# Reading a minibinder's interface with Phytophthora elicitin

The binder covers a mostly helical surface of elicitin, a protein secreted by Phytophthora. Nonpolar and charged side chains mingle along the target's last helix, beside a smaller neighboring patch.

Target sequence: MRVTTAILISFAATVSAQELCDSSVSDPIVATLDNSALFSNCATAEIRVQTRVSSLFDVLQFTAKDLTIFCRASGCLSPVRDLVASIPPNCLIKYHGSNHNLSKEVTAIHDECMESNTAARKAAEDDMARYFLDI

Starting binder, 76 residues: SVFGMTKKMYKKLLKYVKKNKITEKELEKLIYKEFKEMLKDPEFFEYVVANPENLKLVAETIGIYAEELVKEIKKN

Here is the predicted structure of the unmutated complex.
């Protein structure tokens, strides 16, 4: 099936929805995202996959399993929370060769971390109750 | 530290048991309540969820403290 014509119609509608951030806004953000200092406190013993996290780009490449481990460390999650607060939400930023809604992507990472950590805490509570207590 | 927190829980509950007559069932509920509060601490949470052996070690430590607290209950 060849769908080239349908793509053109969809592209026109998409272009009207989003534009690039001004370079004076996006350039400092991109420099921060790839600065090795951003995740310098993220290398905890819980990251057994032995992935050194040196940039947001590394986090964007994680599998669900690796992301779950990443989320458990407060040194990893704190920079994500800071990025949610600092990245403008209504424009695209060119990052590693593609235009990204980085605000949306970082918010999705943060929300997934919150959900995963809540589930892990609940599981620990349930395991403790089963192991020692008849509650 | 993680095991410093469990020791603080033990000392807190030991004082409580010496001052109050409580049942073993009431003690169980207090211990579980304290464990849930400790899970709110990031260091404790990270340790407990890192692997199953860490939760098991915490549970074994709490179990030893619980046995000592039951002995104290039975003295009264």
């Amino acid at each position: 099936m060849r769908v080239t014509t349908a793509i053109l119609i969809s592209f026109a509608a998409t272009v009207s929805a989003q534009e690039l951030c001004d370079s004076s806004v996006s350039d400092p953000i991109v420099a921060t995202l790839d600065n090795s200092a951003l995740f310098s406190n993220c290398a905890t013993a819980e990251i057994r996959v032995q992935t050194r996290v040196s940039s947001l780009f590394d986090v964007l490449q994680f599998t669900a399993k690796d992301l779950t481990i990443f989320c458990r460390a407060s040194g990893c999650l704190s920079p994500v929370r800071d990025l949610v607060a600092s990245i403008p939400p209504n424009c695209l930023i060119k990052y590693h060769g593609s235009n990204h809604n980085l605000s949306k992507e970082v918010t999705a990472i943060h929300d997934e971390c919150m959900e995963s950590n809540t589930a892990a805490r609940k599981a620990a509570e349930d395991d403790m109750a089963r192991y020692f207590l008849d509650i | 530290s993680v095991f410093g927190m469990t020791k603080k829980m033990y000392k807190k509950l030991l004082k409580y048991v010496k001052k109050n007559k409580i049942t073993e069932k009431e003690l169980e509920k207090l211990i579980y309540k304290e464990f849930k509060e400790m899970l709110k601490d990031p260091e404790f949470f990270e340790y407990v969820v890192a692997n199953p052996e860490n939760l098991k070690l915490v549970a074994e430590t709490i179990g030893i403290y619980a046995e000592e607290l039951v002995k104290e209950i039975k003295k009264n």

All structures and binding effects here are model predictions, and experiments might disagree. Each mutant edits the binder and is compared with the parent, the best design so far.

## E to K at position 46, A to P at 50, K to L at 56, A to K at 59

Binder E46 contacts target A73 and S74, and A59 rests on target M128 and Y131; A50 and K56 hardly engage. Predicted binding deteriorates sharply. No reliable pose emerges, so the cause is unclear, though proline may disrupt helix 3.

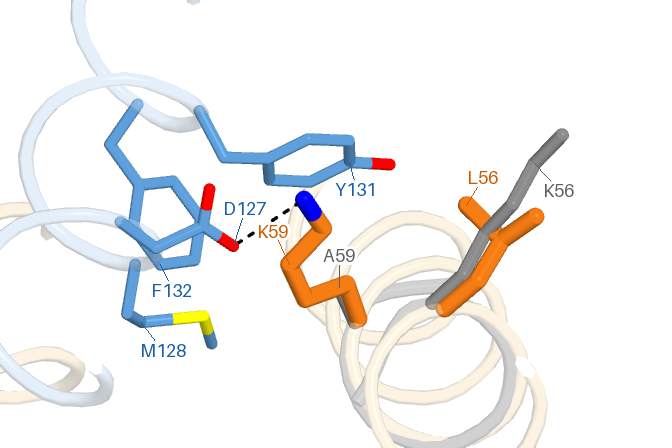
A to K at 59 and K to L at 56 near target D127 and Y131, with old side chains gray, new ones orange and target residues blue. Only one of the repeated predictions is pictured each time, with dashes for its possible hydrogen bonds; the text counts only contacts that most of the models share.

## E to N at position 28, A to R at 59

Binder E28 lies against target L133, and A59 against M128 and Y131. In the model, the complex is stabilized, and this mutant becomes the parent. N28 hydrogen-bonds to the backbone of target F132, while R59 keeps alanine's contacts and adds a salt bridge to target D127. Either could explain the gain.

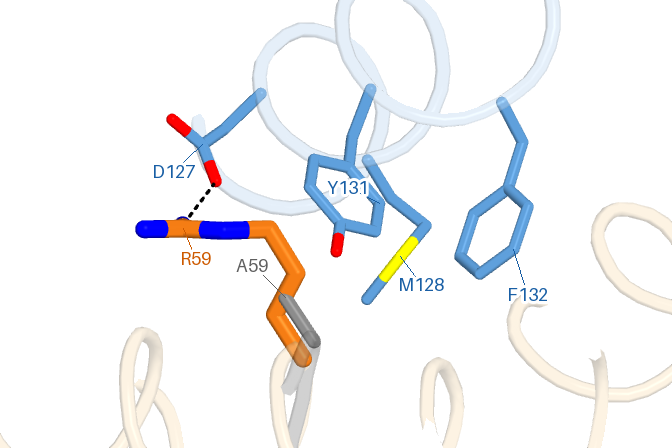
A to R at 59, with target D127, M128 and Y131.

## I to V at position 31, F to Y at 35, E to D at 46, L to Y at 55

Binder I31, F35, E46 and L55 touch target F132, A124/M128, A73/S74 and D127, respectively. Predicted affinity worsens. Both tyrosines gain hydrogen bonds, but binder V49 loses its backbone bond to target R72. Burying hydroxyls may cost more than their bonds repay.

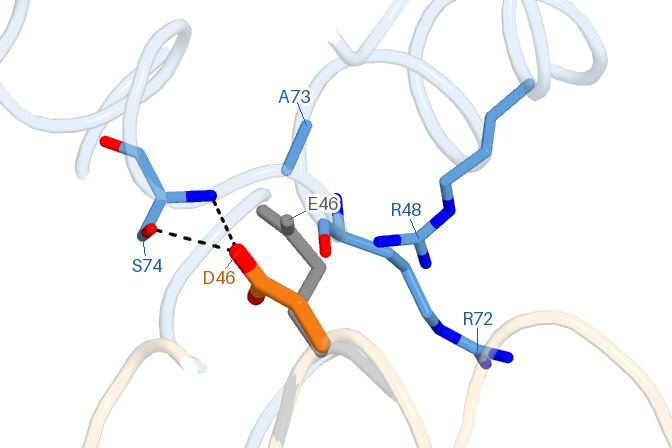
E to D at 46, with target R72, A73 and S74.

## F to Y at position 35, E to R at 46, V to W at 49, L to K at 55

Binder V49 sits against target R72 and A120, while F35, E46 and L55 touch target A124/M128, A73/S74 and D127. Modeled binding falls far below the parent's. Without a dependable pose, crowding by tryptophan and repulsion from target R72 remain guesses.

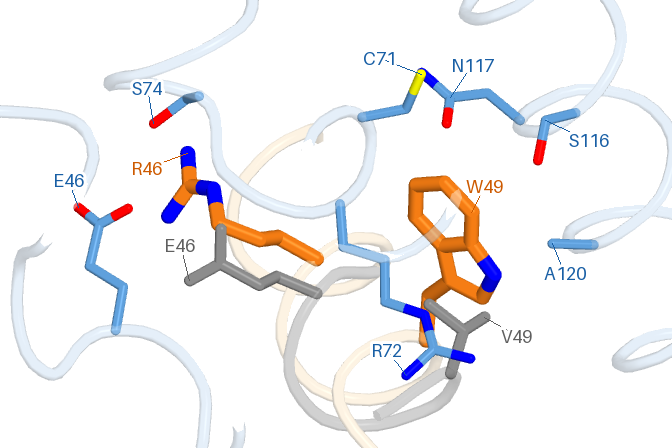
V to W at 49 and E to R at 46, with target R72, S74 and A120.

## F to R at position 45, G to V at 63

Binder F45 covers target N117, A120 and R121; G63 only brushes target Y131 and F132. The modeled complex is destabilized. V63 reaches Y131, but R45 merely grazes R121, suggesting that a positive side chain poorly replaces the ring here.

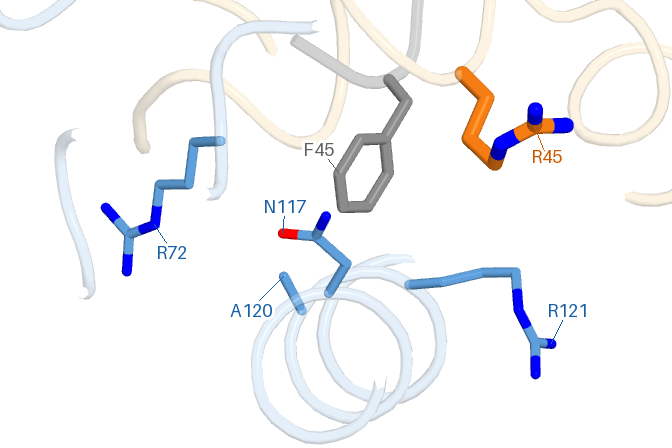
F to R at 45, with target N117, A120 and R121.

## V to T at position 49, R to A at 59

Binder V49 contacts target R72 and A120, and R59 pairs with target D127. Predicted affinity is about the same, and the parent stays. T49 preserves valine's contacts, while A59 gives up the salt bridge. That bridge seems dispensable, unless threonine compensates.

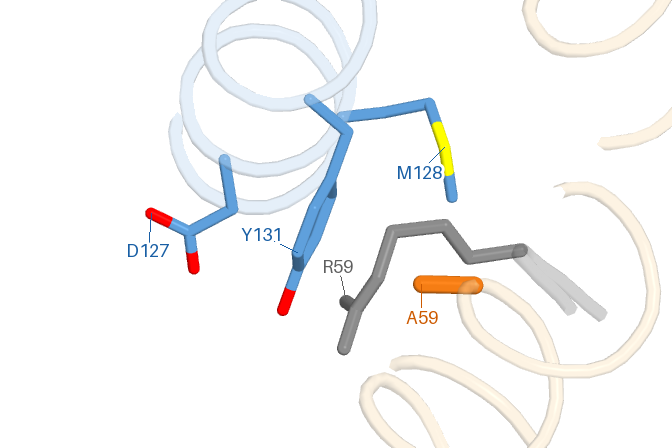
R to A at 59, with target D127, M128 and Y131.

## E to L at position 46, L to Q at 55

Binder E46 hydrogen-bonds to the backbone of target S74, and L55 leans on target D127. Computed binding deteriorates. L46 meets target R72 and A73 without that bond, while Q55 bonds to D127. Losing either polarity at 46 or nonpolar bulk at 55 could be responsible.

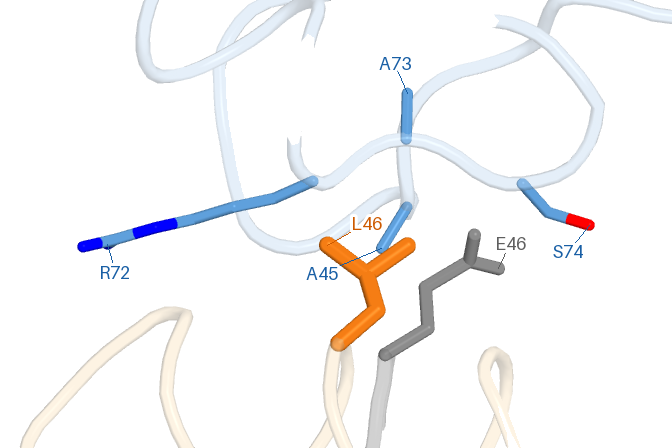
E to L at 46, with target R72, A73 and S74.

## K to R at position 29, I to F at 31, V to T at 49, L to F at 55

Binder K29 skims target L133, while I31, V49 and L55 touch target F132, R72/A120 and D127. The modeled complex is stabilized, and all four edits carry forward. T49 hydrogen-bonds to R72, and F55 spreads across target A124, D127 and M128. Both plausibly help, though neither is isolated.

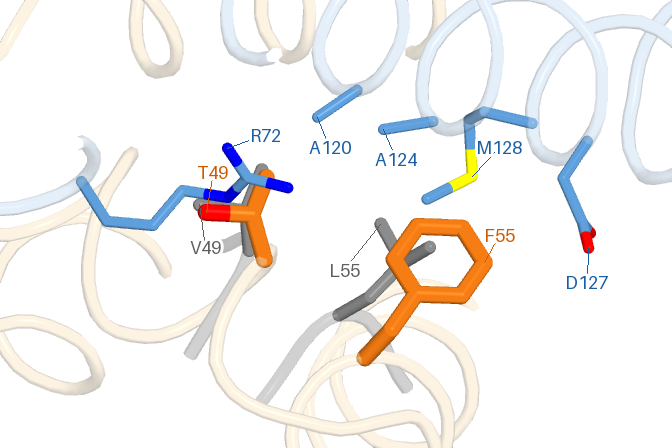
L to F at 55 and V to T at 49, with target R72, A124, D127 and M128.

## F to R at position 35, E to Q at 46, R to K at 59, I to E at 62

Binder F35, E46, R59 and I62 touch target A124/M128, R72/A73, D127/M128/Y131 and F132. Predicted affinity drops steeply. Q46 adds target T44 and K59 retains the salt bridge, but R35 and E62 put charges against M128 and F132, a likely penalty on such nonpolar surfaces.

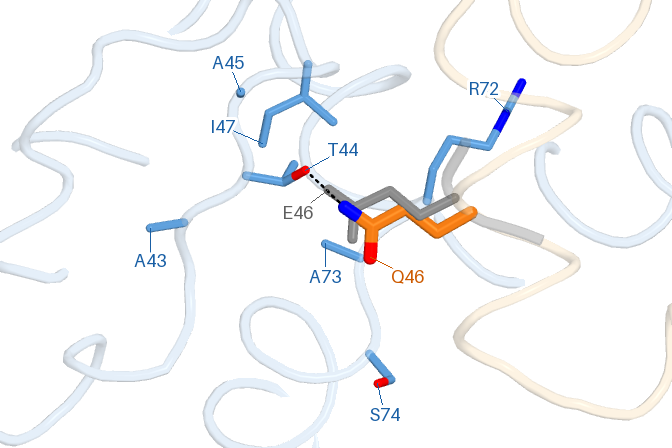
E to Q at 46, with target T44, R72 and A73.

## N to Q at position 28, Y to D at 32, K to V at 36, A to S at 66

Binder Y32 spans target E125, M128, A129 and L133; N28 and A66 touch target F132, and K36 meets E125. Predicted binding deteriorates greatly. Q28 keeps its bond to the F132 backbone, but D32 reaches only A129 and S66 leaves F132. Lost packing and added negative charge near E125 probably hurt.

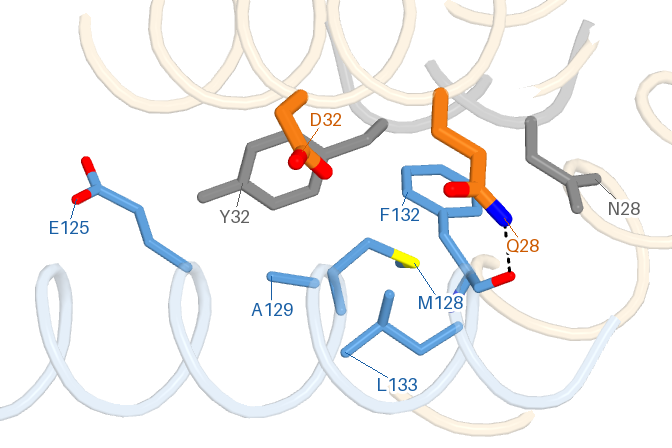
Y to D at 32 and N to Q at 28, with target E125, A129 and F132.

## F to L at position 35, E to Y at 46, A to N at 50, R to Y at 59

Binder F35, E46 and R59 touch target A124/M128, R72/A73 and D127/M128/Y131; A50 has no lasting contact. The computed complex is destabilized. Both tyrosines bond to target backbone, but L35 leaves A124, the salt bridge disappears, and binder T49 loses its bond to R72. These losses may outweigh the gains.

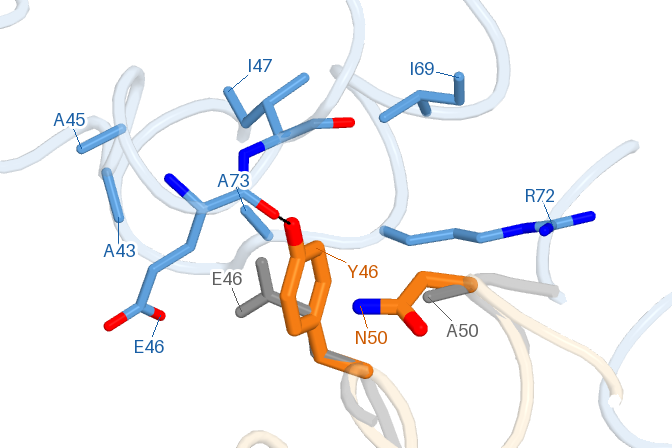
E to Y at 46 and A to N at 50, with target E46, R72 and A73.

## N to K at position 28, V to I at 48, T to Q at 49, G to F at 63

Binder N28 and T49 hydrogen-bond to target F132 and R72, while V48 and G63 graze target A124 and Y131. Predicted affinity worsens. F63 gains aromatic packing, but K28 and Q49 lose both bonds, which may be the greater effect.

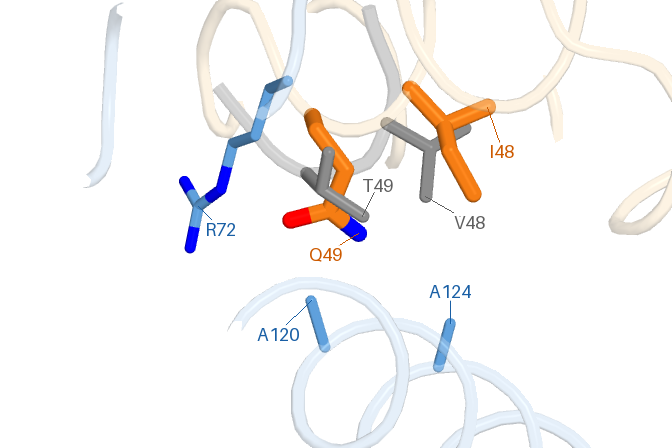
T to Q at 49 and V to I at 48, with target R72, A120 and A124.

## F to I at position 31, E to Q at 46, A to S at 50, F to L at 55

Binder F31, E46 and F55 touch target F132, R72/A73 and A124/D127/M128; A50 makes no regular contact. Predicted binding improves, giving a new parent. Q46 hydrogen-bonds to the backbone of target A43, a possible source of the gain, and S50 brushes R72. Evidently the rings at 31 and 55 are not essential.

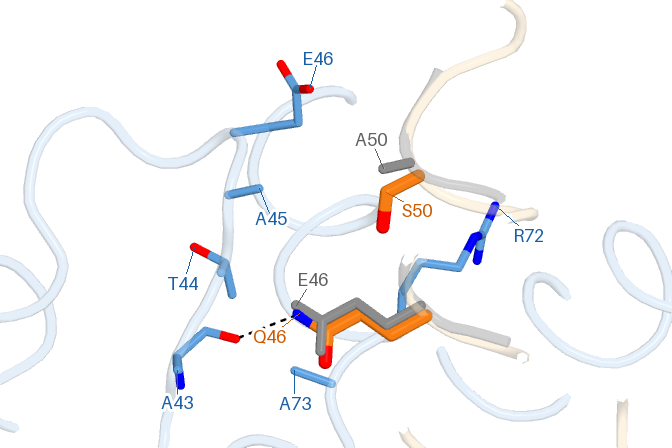
E to Q at 46 and A to S at 50, with target A43, R72 and A73.

## L to Y at position 39, Q to K at 46

Binder L39 touches target E125 and bonds through its backbone to R121; Q46 bonds to target A43. The modeled complex is strongly destabilized. Y39 widens its packing but loses the bond. K46 keeps glutamine's contacts, yet its charge may repel nearby target R72.

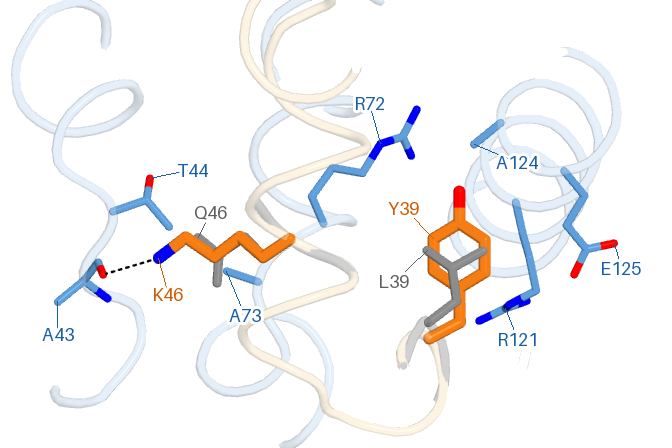
Q to K at 46 and L to Y at 39, with target A43, R72, R121 and E125.

## I to H at position 31, P to F at 42, Q to E at 46, S to T at 50

Binder I31 touches target F132 and Q46 bonds to A43, while P42 and S50 skim target S74 and R72. Predicted affinity is much worse. F42 adds packing, but E46 loses the A43 bond and H31 sets a polar ring against F132. Replacing proline might also disturb helix 3.

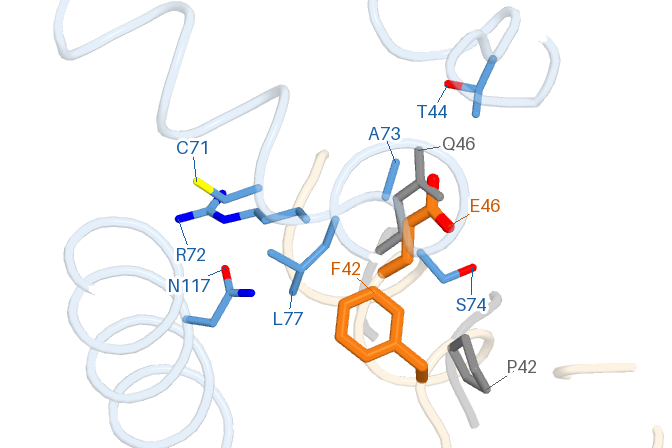
Q to E at 46 and P to F at 42, with target R72, S74 and L77.

## R to K at position 29, Y to F at 32, F to Y at 45, Q to L at 46

Binder R29 grazes target L133, Y32 spans E125/M128/A129/L133, F45 covers R72/N117/R121, and Q46 bonds to A43. Computed binding deteriorates sharply. Packing persists and Y45 bonds to target N117, but L46 loses the A43 bond. The contacts alone hardly explain so large a drop.

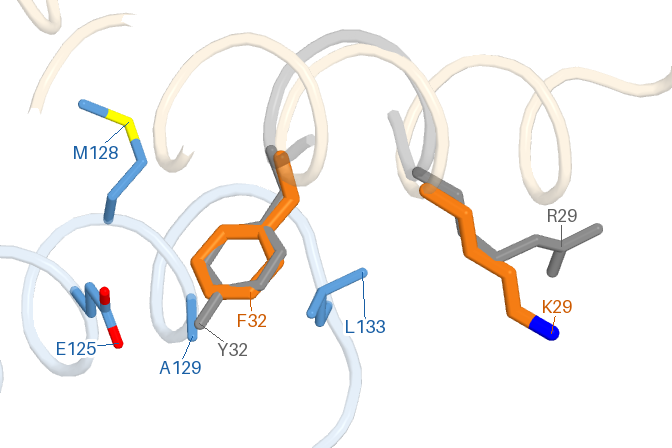
Y to F at 32 and R to K at 29, with target E125, M128 and L133.

## The resulting design

The best design is the last parent, carrying N28, R29, Q46, T49, S50 and R59. Its interface is confidently modeled, and it is predicted to bind far better than the starting binder.

Final sequence: SVFGMTKKMYKKLLKYVKKNKITEKELNRLIYKEFKEMLKDPEFFQYVTSNPENLKLVRETIGIYAEELVKEIKKN

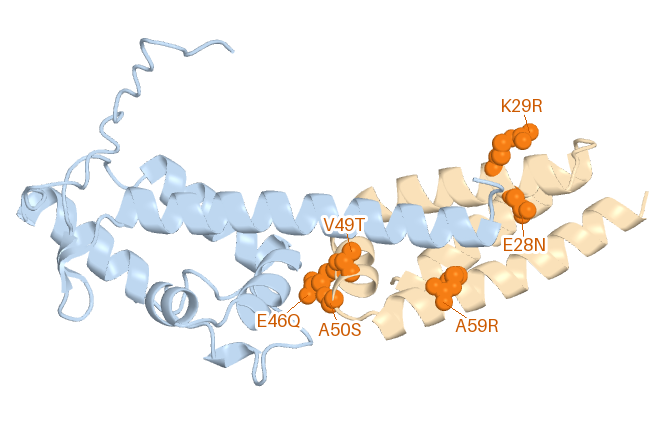
The final complex, with the target pale blue, the binder pale orange and side chains that differ from the start as orange spheres.

## What this target wants

The predictions favor nonpolar or aromatic side chains along the target's last helix: binder Y32 and F35 over target M128, I31 and I62 against target F132, and F45 beside target N117 and R121. Binder L39 and K36 meet target E125, and position 55 accepts leucine or phenylalanine.

Around this core, they favor neutral hydrogen-bonding residues: binder N28 at target F132, Q46 at target A43, and a compact T49 at target R72. Binder R59 pairs with target D127 but appears optional.

They disfavor mutants with charges at binder positions 32, 35, 45 or 62, positive charge or leucine at 46, or bulk at 49. Because edits always came in groups, these preferences are inferences, and extra contacts alone do not ensure stronger predicted binding.